Client: Which surface does my antibody Fv cover on its target, a ThiS family protein from Streptococcus?

Target sequence: MKFKYLSKEVDYTTDNLESGINYLIEIDSEFKDTFLDKNGKLKWNCIIAKNGSILDFKRDNLAVVDIQPTDELFLMLQLSGG

Starting Fv: VH: QVQLQESGPGLVKPSETLSLTCTVSGGSISSEYILWGWIRQPPGKGLEWIGSILASGVTFYNPSLKSRVTISVDTSKNQFSLKMNSMTAADTAVYYCARDLDDGDGELPGMIGVAIEYWGQGTLVTVSS VL: QSALTQPPSVSGAPGQRVAISCTGSSADDDEGDDVHWYQQLPRTAPKLLIYGNDKRPSGVPDRFSGSQSGTSASLVITGLQPEDEADYFCQSWDRSIYGEVFGTGTKVTVL

Predicted starting complex, target first:
């Protein structure tokens, strides 16, 4: 699986979104600081595109998201109230 | 000075497909987190967001239109396009292309969905037999 | 889908203050999404007037101001002038659809 975020690319073989996110947290403090809230969950304004199409997911249950090891995930933040 | 210009036919027959192109000048379609959008406005009515696209080709669609809308980007031509199938009289509107505000000077990396900063002049599309 | 609700029209004499409300469900949390405002003069494209609830782009007079409280936002025009006669639209992000939503629009009339 290829993860794209913050103009970076990271390859990690998984079919589990939670496992992939946990890997990014371990290897990249900028990812953690940018995409995680104070409770260690993906921020509520996180948007993920799978292979160019928006992925609908619940941030409290990443393990059930339908992804494949060959997918490309693009992670973004939607600007929200400040 | 980013400038946006819509081009395409002003008259479309019922059931046919609308095809519009937005040509960008004074800037480029290259930043990963800037949304390029299509908005329409029926005469005398409000604004309706149709969809948006990132330079990467990631698309966002209004669910009410998604089944008949395709947005695409060609970064080598500095253009993005709208295709809308099965046009009806209710689709008669001014069609605008647009670019979101660029806030990406490093303070909020990876952010999308800011306000619309640049609008094209708009092109009237009439659906009539 | 759902549009943000605005009054259809407001009016005022030159020099007066008018306010335009923008109301809608932008999210189920306490921190609503940012609201942006556009001015549309007759037969022209919309123009960004206020972004991020209360920020003015360069060139927008300070008699235009924005605010947000809960699920409601407001655009205020003080010192109303004849050239302010236009349509005004609010806009925010709708997280349920991953996209933009516009308000119903308000016509400002200068008496």
């Amino acid at each position: 699986m290829k993860f794209k975020y913050l103009s970076k690319e990271v390859d990690y073989t998984t079919d589990n979104l939670e496992s992939g996110i946990n890997y990014l947290i371990e290897i990249d403090s900028e990812f953690k600081d940018t995409f995680l809230d104070k409770n260690g969950k993906l921020k509520w304004n996180c948007i993920i595109a799978k292979n160019g199409s928006i992925l609908d997911f619940k941030r409290d249950n990443l393990a059930v998201v339908d992804i494949q090891p060959t997918d490309e995930l693009f992670l973004m933040l939607q600007l929200s109230g400040g | 000075q980013v400038q946006l210009q819509e081009s395409g036919p002003g008259l479309v027959k019922p059931s046919e497909t609308l095809s519009l192109t937005c040509t960008v000048s004074g800037g480029s379609i290259s930043s990963e987190y800037i949304l390029w959008g299509w908005i329409r406005q029926p005469p005398g009515k409000g604004l309706e967001w149709i969809g948006s696209i990132l330079a990467s080709g990631v698309t966002f669609y209004n669910p009410s239109l998604k089944s008949r809308v395709t947005i695409s980007v060609d970064t080598s031509k500095n253009q993005f396009s709208l295709k809308m199938n099965s046009m009806t009289a209710a689709d008669t509107a001014v069609y605008y292309c647009a670019r979101d505000l660029d806030d990406g000077d490093g303070e909020l990396p990876g952010m999308i969905g800011v306000a619309i900063e640049y609008w094209g002049q708009g092109t009237l599309v009439t659906v009539s037999s | 889908q759902s549009a943000l609700t605005q009054p259809p029209s407001v009016s005022g004499a030159p020099g007066q203050r008018v306010a335009i409300s923008c109301t809608g469900s932008s999210a189920d949390d306490d921190e609503g999404d940012d609201v942006h405002w556009y001015q549309q003069l007759p037969r022209t494209a919309p123009k960004l007037l206020i972004y991020g609830n209360d920020k003015r782009p360069s060139g927008v007079p300070d008699r235009f101001s924005g605010s947000q409280s809960g699920t409601s936002a407001s655009l205020v025009i003080t010192g109303l002038q004849p050239e302010d006669e236009a349509d005004y639209f609010c806009q925010s992000w709708d997280r349920s659809i991953y996209g933009e939503v516009f308000g119903t629009g308000t016509k400002v009339t200068v008496l």

Consultant: It covers a largely hydrophobic patch of strands and loops, including Ile47, Ile54 and Met76, and the tail from Leu77 to Gly82. Numbering runs sequentially along each chain. All structures and binding effects here, however plausible, are predictions rather than measurements.

Client: The starting design is the current lead, and its heavy Leu108, in CDR-H3, has no steady target contact. Does heavy L108M enhance affinity?

Consultant: No, predicted affinity is comparable. Methionine only grazes target Leu79, probably burying too little surface to matter. The lead stays.

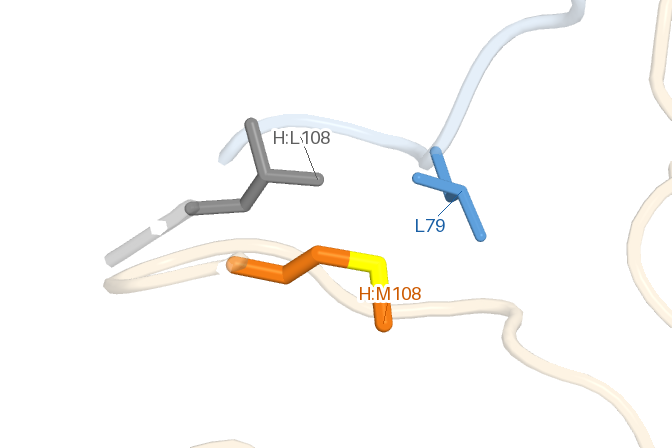
Heavy L108M near target Leu79, with the old side chain gray, the new one orange and target residues blue. Dashes in these pictures mark polar contacts in a single prediction; a bond that most other predictions lack is treated as absent in the text.

Client: The next candidate combines heavy T59P, P109I and G110S with light W93Y. Thr59 and Gly110 make backbone hydrogen bonds with target Gly52 and Leu77, respectively; Pro109 touches target Leu6, and Trp93 target Gln78. Is this bad news for binding?

Consultant: Yes, the prediction is far worse. The other positions keep their partners, but Pro59, lacking an amide hydrogen, loses the Gly52 bond. That may contribute, though no edit is isolated.

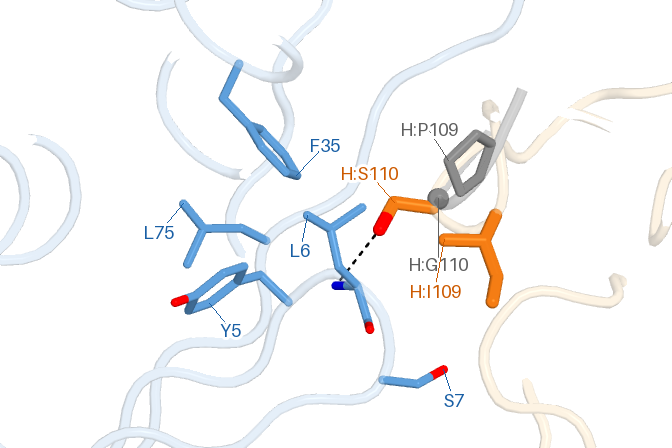
Heavy G110S and P109I near target Tyr5, Leu6, Ser7 and Phe35.

Client: Light Asp33, in CDR-L1, brushes target Trp44, Gln78, Ser80 and Gly81. Would D33N make the complex more or less stable?

Consultant: About equally stable, as modelled. Asparagine hydrogen-bonds to Gln78, perhaps merely replacing a bond to water. The edit is left out.

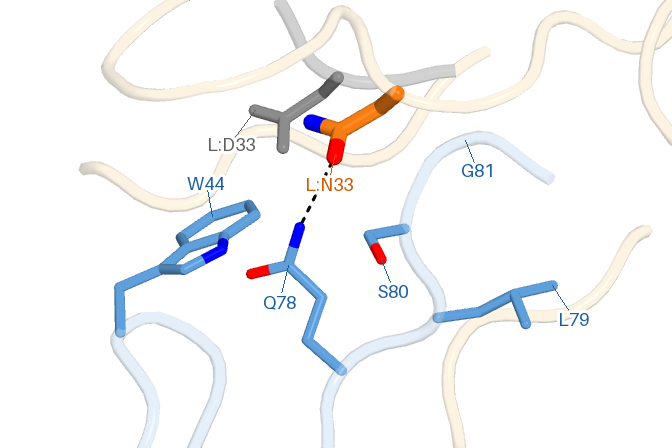
Light D33N among target Trp44, Gln78, Ser80 and Gly81.

Client: Take heavy S56G, V114P and I116P with light E31Y. Ser56 grazes target Phe74, Val114 rests on target Leu79, and the others lack steady contacts. Is affinity gained or lost?

Consultant: Predicted affinity falls sharply, and no reliable binding pose emerges. The prolines might distort CDR-H3, but the cause cannot be singled out.

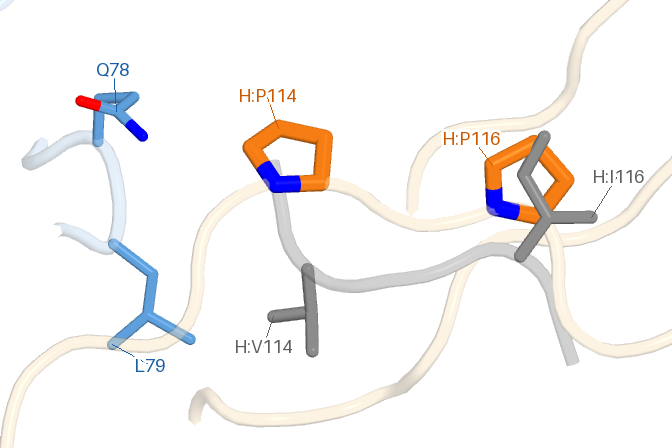
Heavy V114P and I116P, laid onto the earlier design's pose, near target Gln78 and Leu79.

Client: Light Asp34 hydrogen-bonds to the backbone of target Gly81. Does D34P enhance affinity over the current lead?

Consultant: No, computed affinity is comparable. Proline lies against target Leu79, Ser80 and Gly81, possibly offsetting the lost bond, while heavy Thr59 loses its bond to target Gly52. The lead is unchanged.

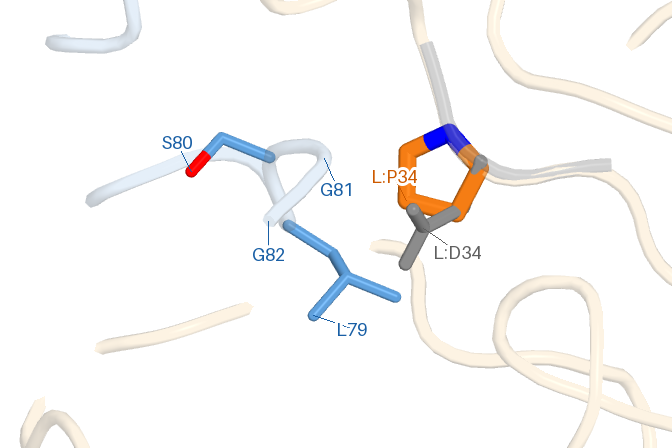
Light D34P beside target Leu79, Ser80, Gly81 and Gly82.

Client: Heavy Phe60, in CDR-H2, sits on target Ile54 and Met76. Is F60G bad news?

Consultant: Yes, very bad news for predicted binding, with no dependable pose. Removing the ring probably leaves that hydrophobic patch uncovered, and glycine may also loosen the backbone.

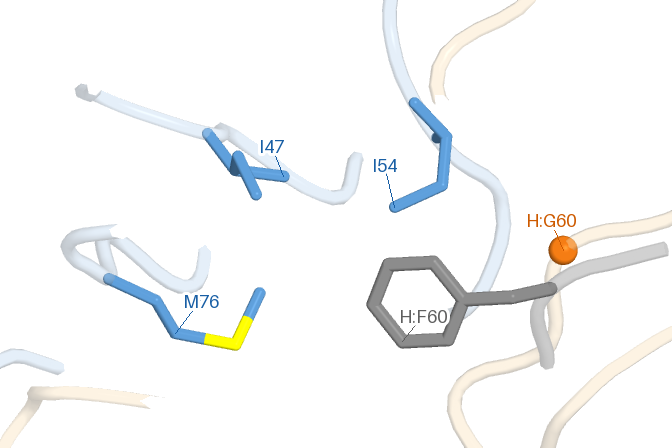
Heavy F60G by target Ile47, Ile54 and Met76.

Client: Heavy Met111, in CDR-H3, lies against target Leu77 and Leu79. With M111P, is the complex more or less stable?

Consultant: Less stable, by prediction. Proline keeps Leu79 but loses Leu77. Heavy Gly110 also loses its backbone bond to Leu77, and heavy Ile112 its contact with target Met76. Proline likely disturbs the strand-like pairing of this loop with the target.

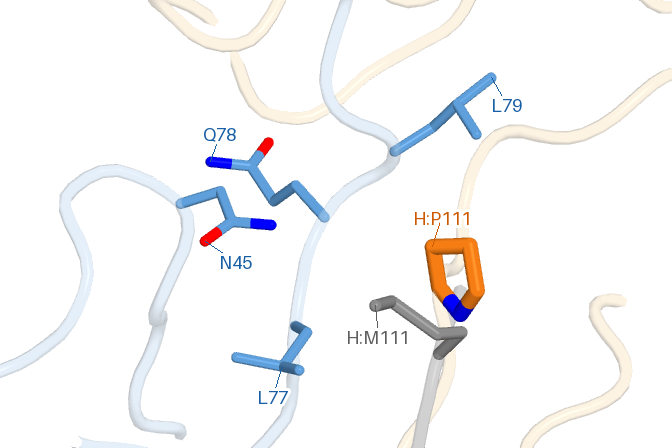
Heavy M111P near target Leu77, Gln78 and Leu79.

Client: Consider heavy E32M, L54A and T59M with light Y98D. Glu32 hydrogen-bonds to target Ser7, Leu54 brushes target Phe74 and Met76, and Thr59 pairs with target Gly52. Tyr98 covers target Ile47 and Ile54 and bonds to target Asp56. Does affinity rise or fall?

Consultant: It is expected to fall steeply, and the pose is uncertain. Aspartate would put negative charge near Asp56 and uncover the isoleucines, a plausible cause that cannot be separated from the other edits.

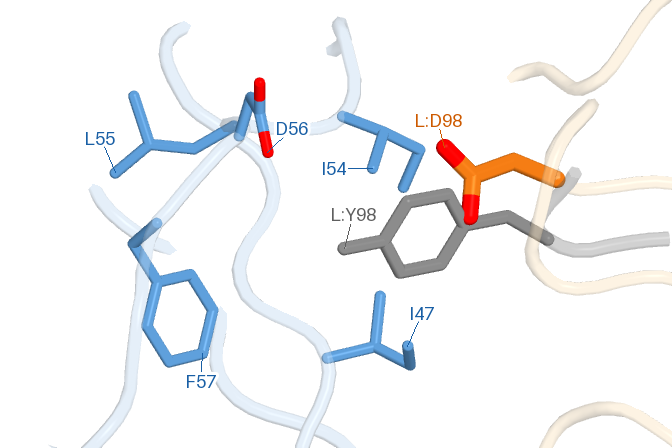
Light Y98D near target Ile47, Ile54 and Asp56.

Client: Another candidate has heavy M111L, G113V and V114G with light Y98R. Met111 touches target Leu77 and Leu79, Val114 touches Leu79, and Gly113 barely reaches it. Tyr98 contacts target Ile47, Ile54 and Asp56. Is affinity enhanced?

Consultant: No, predicted affinity is greatly diminished. Leu111 keeps both leucines and Val113 meets Leu79, but Gly114 loses contact and Arg98 retains only Ile54. Arginine may be a poor cover for that greasy patch, though the blame could be shared.

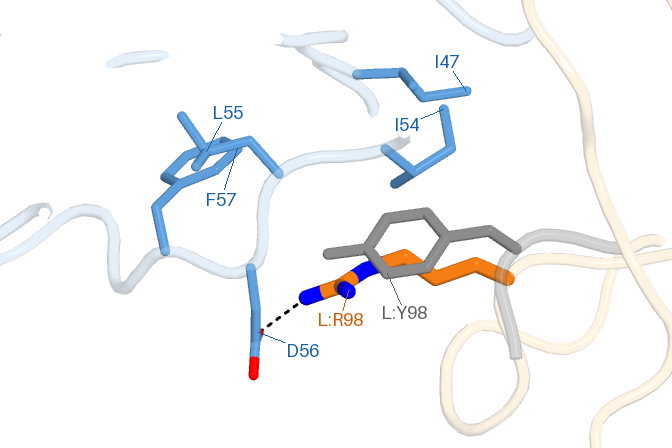
Light Y98R near target Ile47, Ile54 and Asp56.

Client: Back to light Asp34 and its bond to the backbone of target Gly81. Is D34L bad news?

Consultant: No, the prediction is good news, and this becomes the current lead. Leucine settles against target Leu79, Ser80 and Gly81, and light Trp93 gains a hydrogen bond to target Gln78. Proline reaches the same stretch without benefit, so leucine's larger nonpolar side chain or freer backbone may make the difference.

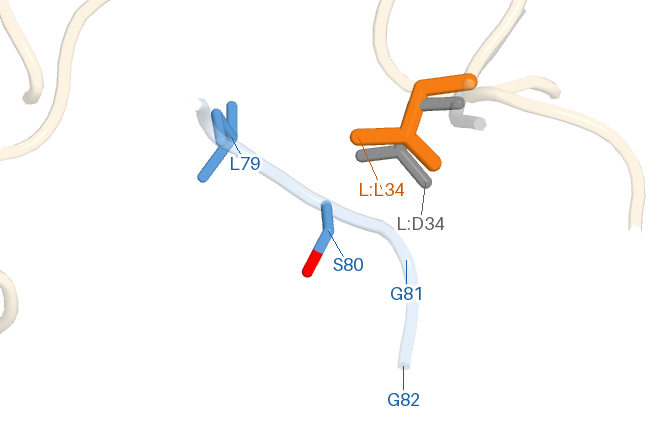
Light D34L beside target Leu79, Ser80, Gly81 and Gly82.

Client: Heavy Gly113 hardly touches target Leu79. Would G113N make the complex more or less stable?

Consultant: More stable, as computed, so it joins light D34L in the current lead. Asparagine rests on Leu79, apparently filling space that glycine leaves empty. Neighbors shift too: heavy Phe60 gains target Ile47, while heavy Val114 loses Leu79 and light Trp93 its bond to target Gln78.

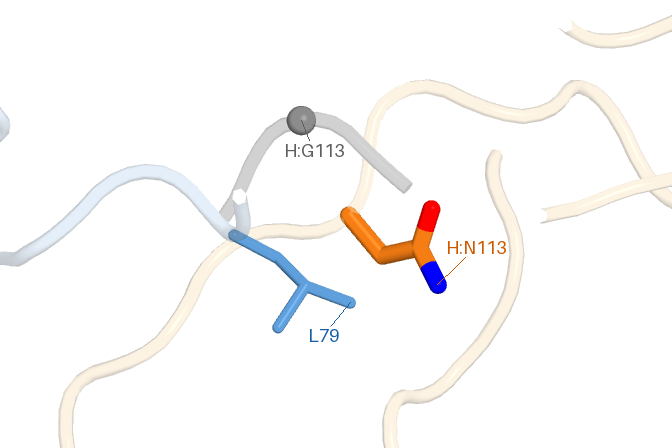
Heavy G113N against target Leu79.

Client: Light Trp93, in CDR-L3, leans on target Gln78. Does W93Q gain or lose affinity?

Consultant: It loses a great deal of predicted affinity. Glutamine still touches Gln78 and even hydrogen-bonds to the backbone of target Leu79, so the contacts don't explain this. The bulky indole may fill space or support neighboring loops.

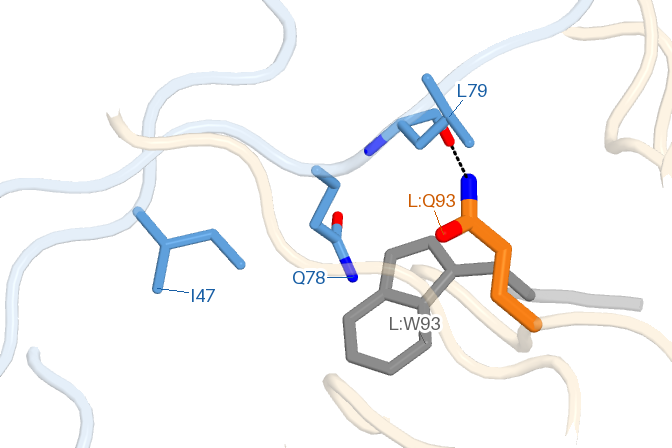
Light W93Q among target Ile47, Gln78 and Leu79.

Client: Now heavy L54E, T59L and G110S with light G32D. Leu54 touches target Met76, while Thr59, Gly110 and Gly32 make backbone bonds with target Gly52, Leu77 and Gly81, respectively. Does this enhance affinity?

Consultant: No, modelled affinity is far lower. Those backbone bonds survive, and Ser110 adds contacts with target Leu6 and Phe35. Glu54 lies against target Phe74, where burying a charge could be costly, but that remains a guess.

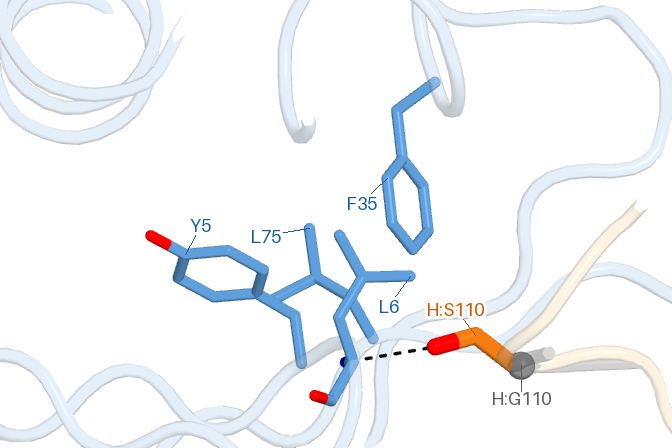
Heavy G110S near target Tyr5, Leu6 and Phe35.

Client: What about heavy F60W and N113S with light D33S and Y98F? Phe60 and Tyr98 both cover target Ile47 and Ile54, Asn113 touches target Leu79, and Asp33 skims target Gln78. Is this bad news?

Consultant: Yes, predicted binding is much weaker. Trp60 keeps both isoleucines and adds target Met76, but Phe98 loses Ile47, Ser113 scarcely reaches Leu79, and Ser33 only brushes target Trp44. Keeping the rings aromatic does not protect this combination, though neither swap is isolated.

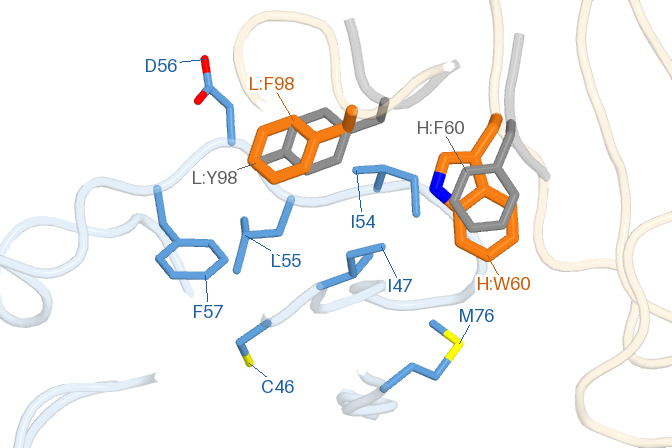
Light Y98F and heavy F60W near target Ile47, Ile54, Asp56 and Met76.

Client: Suppose heavy F60E and D103M go in with light D30E and D33L. Phe60 covers target Ile47 and Ile54, Asp103 grazes target Leu79, Asp33 grazes target Gln78, and Asp30 has no steady partner. More or less stable?

Consultant: Far less stable, in the model. Met103 reaches Leu79, but Glu60 keeps only Ile54, and light Gly32 loses its bond to target Gly81. Charge on the hydrophobic patch is a likely contributor, consistent with F60G.

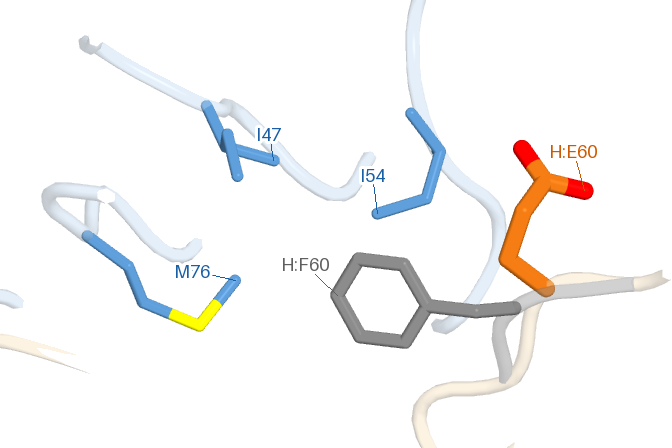
Heavy F60E by target Ile47, Ile54 and Met76.

Client: Take heavy L108Y, G110H and V114N with light G32N. Leu108 has no steady contact, Val114 brushes target Gln78, and Gly110 and Gly32 make backbone bonds with target Leu77 and Gly81, respectively. Is affinity gained or lost?

Consultant: Predicted affinity is gained, and the current lead takes all these edits. Tyr108 meets Leu79, His110 trades the Leu77 bond for packing against target Leu6, Asn114 hydrogen-bonds to Gln78, and Asn32 keeps the Gly81 bond. An amide plausibly suits Gln78 better than valine does, but the credit belongs to the set.

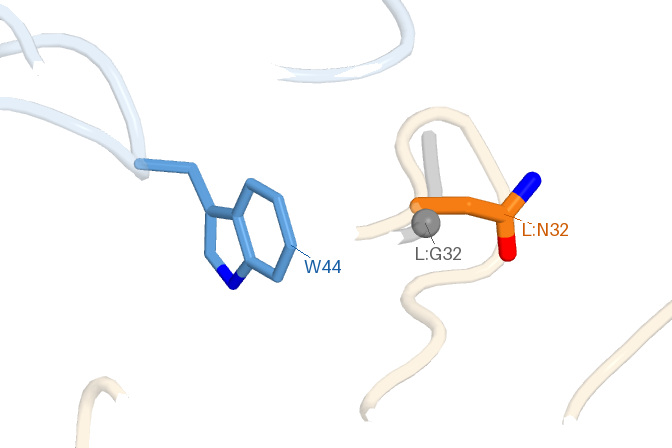
Light G32N near target Trp44.

Client: Light Glu31 now touches target Trp44 and Gly82 and hydrogen-bonds to target Ser80. Does E31V enhance affinity?

Consultant: No, expected affinity is comparable. Valine keeps only Trp44, suggesting that the other contacts add little. Glu31 stays.

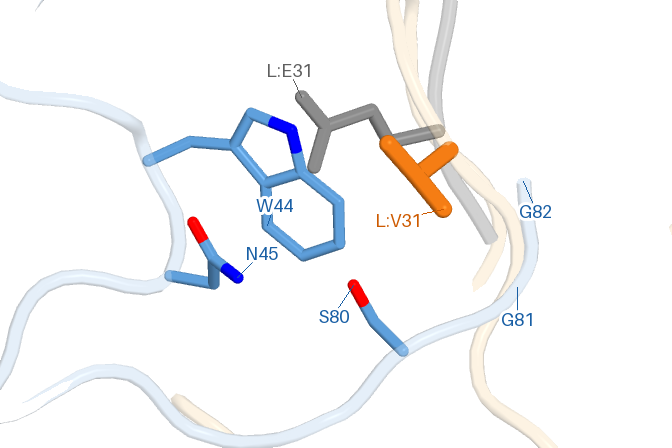
Light E31V near target Trp44, Ser80 and Gly82.

Client: Heavy Tyr108 rests on target Leu79. Is Y108M bad news?

Consultant: No, the prediction is neither good nor bad. Methionine makes no steady contact, so the tyrosine's packing seems dispensable, in keeping with L108M. The lead stands.

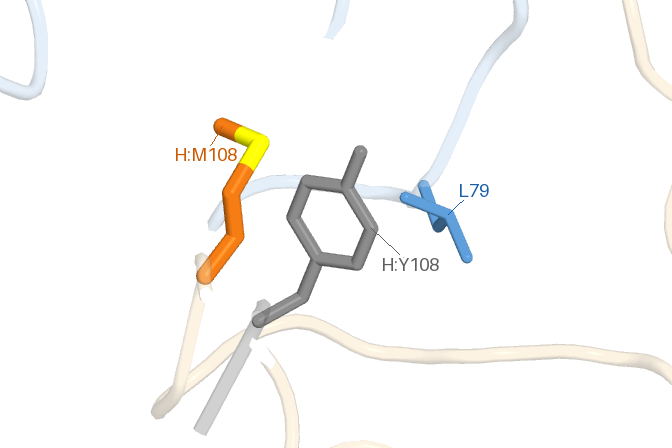
Heavy Y108M near target Leu79.

Client: Which design is best overall?

Consultant: The current lead, carrying heavy L108Y, G110H, G113N and V114N with light G32N and D34L. It is predicted to bind far better than the start, with a confidently modelled interface.

Final Fv: VH: QVQLQESGPGLVKPSETLSLTCTVSGGSISSEYILWGWIRQPPGKGLEWIGSILASGVTFYNPSLKSRVTISVDTSKNQFSLKMNSMTAADTAVYYCARDLDDGDGEYPHMINNAIEYWGQGTLVTVSS VL: QSALTQPPSVSGAPGQRVAISCTGSSADDDENDLVHWYQQLPRTAPKLLIYGNDKRPSGVPDRFSGSQSGTSASLVITGLQPEDEADYFCQSWDRSIYGEVFGTGTKVTVL

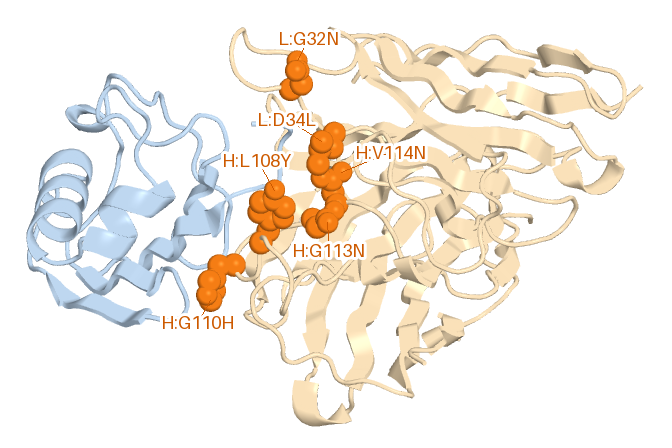
The final complex, with the target pale blue, the binder pale orange and side chains that differ from the start as orange spheres.

Client: What does this target want from a binder?

Consultant: The predictions favor close packing along its tail: leucine at light 34 against target Leu79 to Gly81, asparagine at heavy 113 against Leu79, and a hydrophobic side chain such as methionine at heavy 111. Heavy Ile112 pairs its backbone with target Leu77 and Leu79. Target Gln78 is met by the bulky light Trp93 and, with less certain benefit, heavy Asn114.

They also favor keeping heavy Phe60 and light Tyr98 over target Ile47 and Ile54, although Tyr98 is only changed alongside other edits. Heavy 108 and light 31 look tolerant. They argue against proline at heavy 111, stripping the ring from heavy 60 and, more tentatively, placing charge on the hydrophobic patch. An added hydrogen bond, as with light D33N or W93Q, does not by itself promise better predicted binding.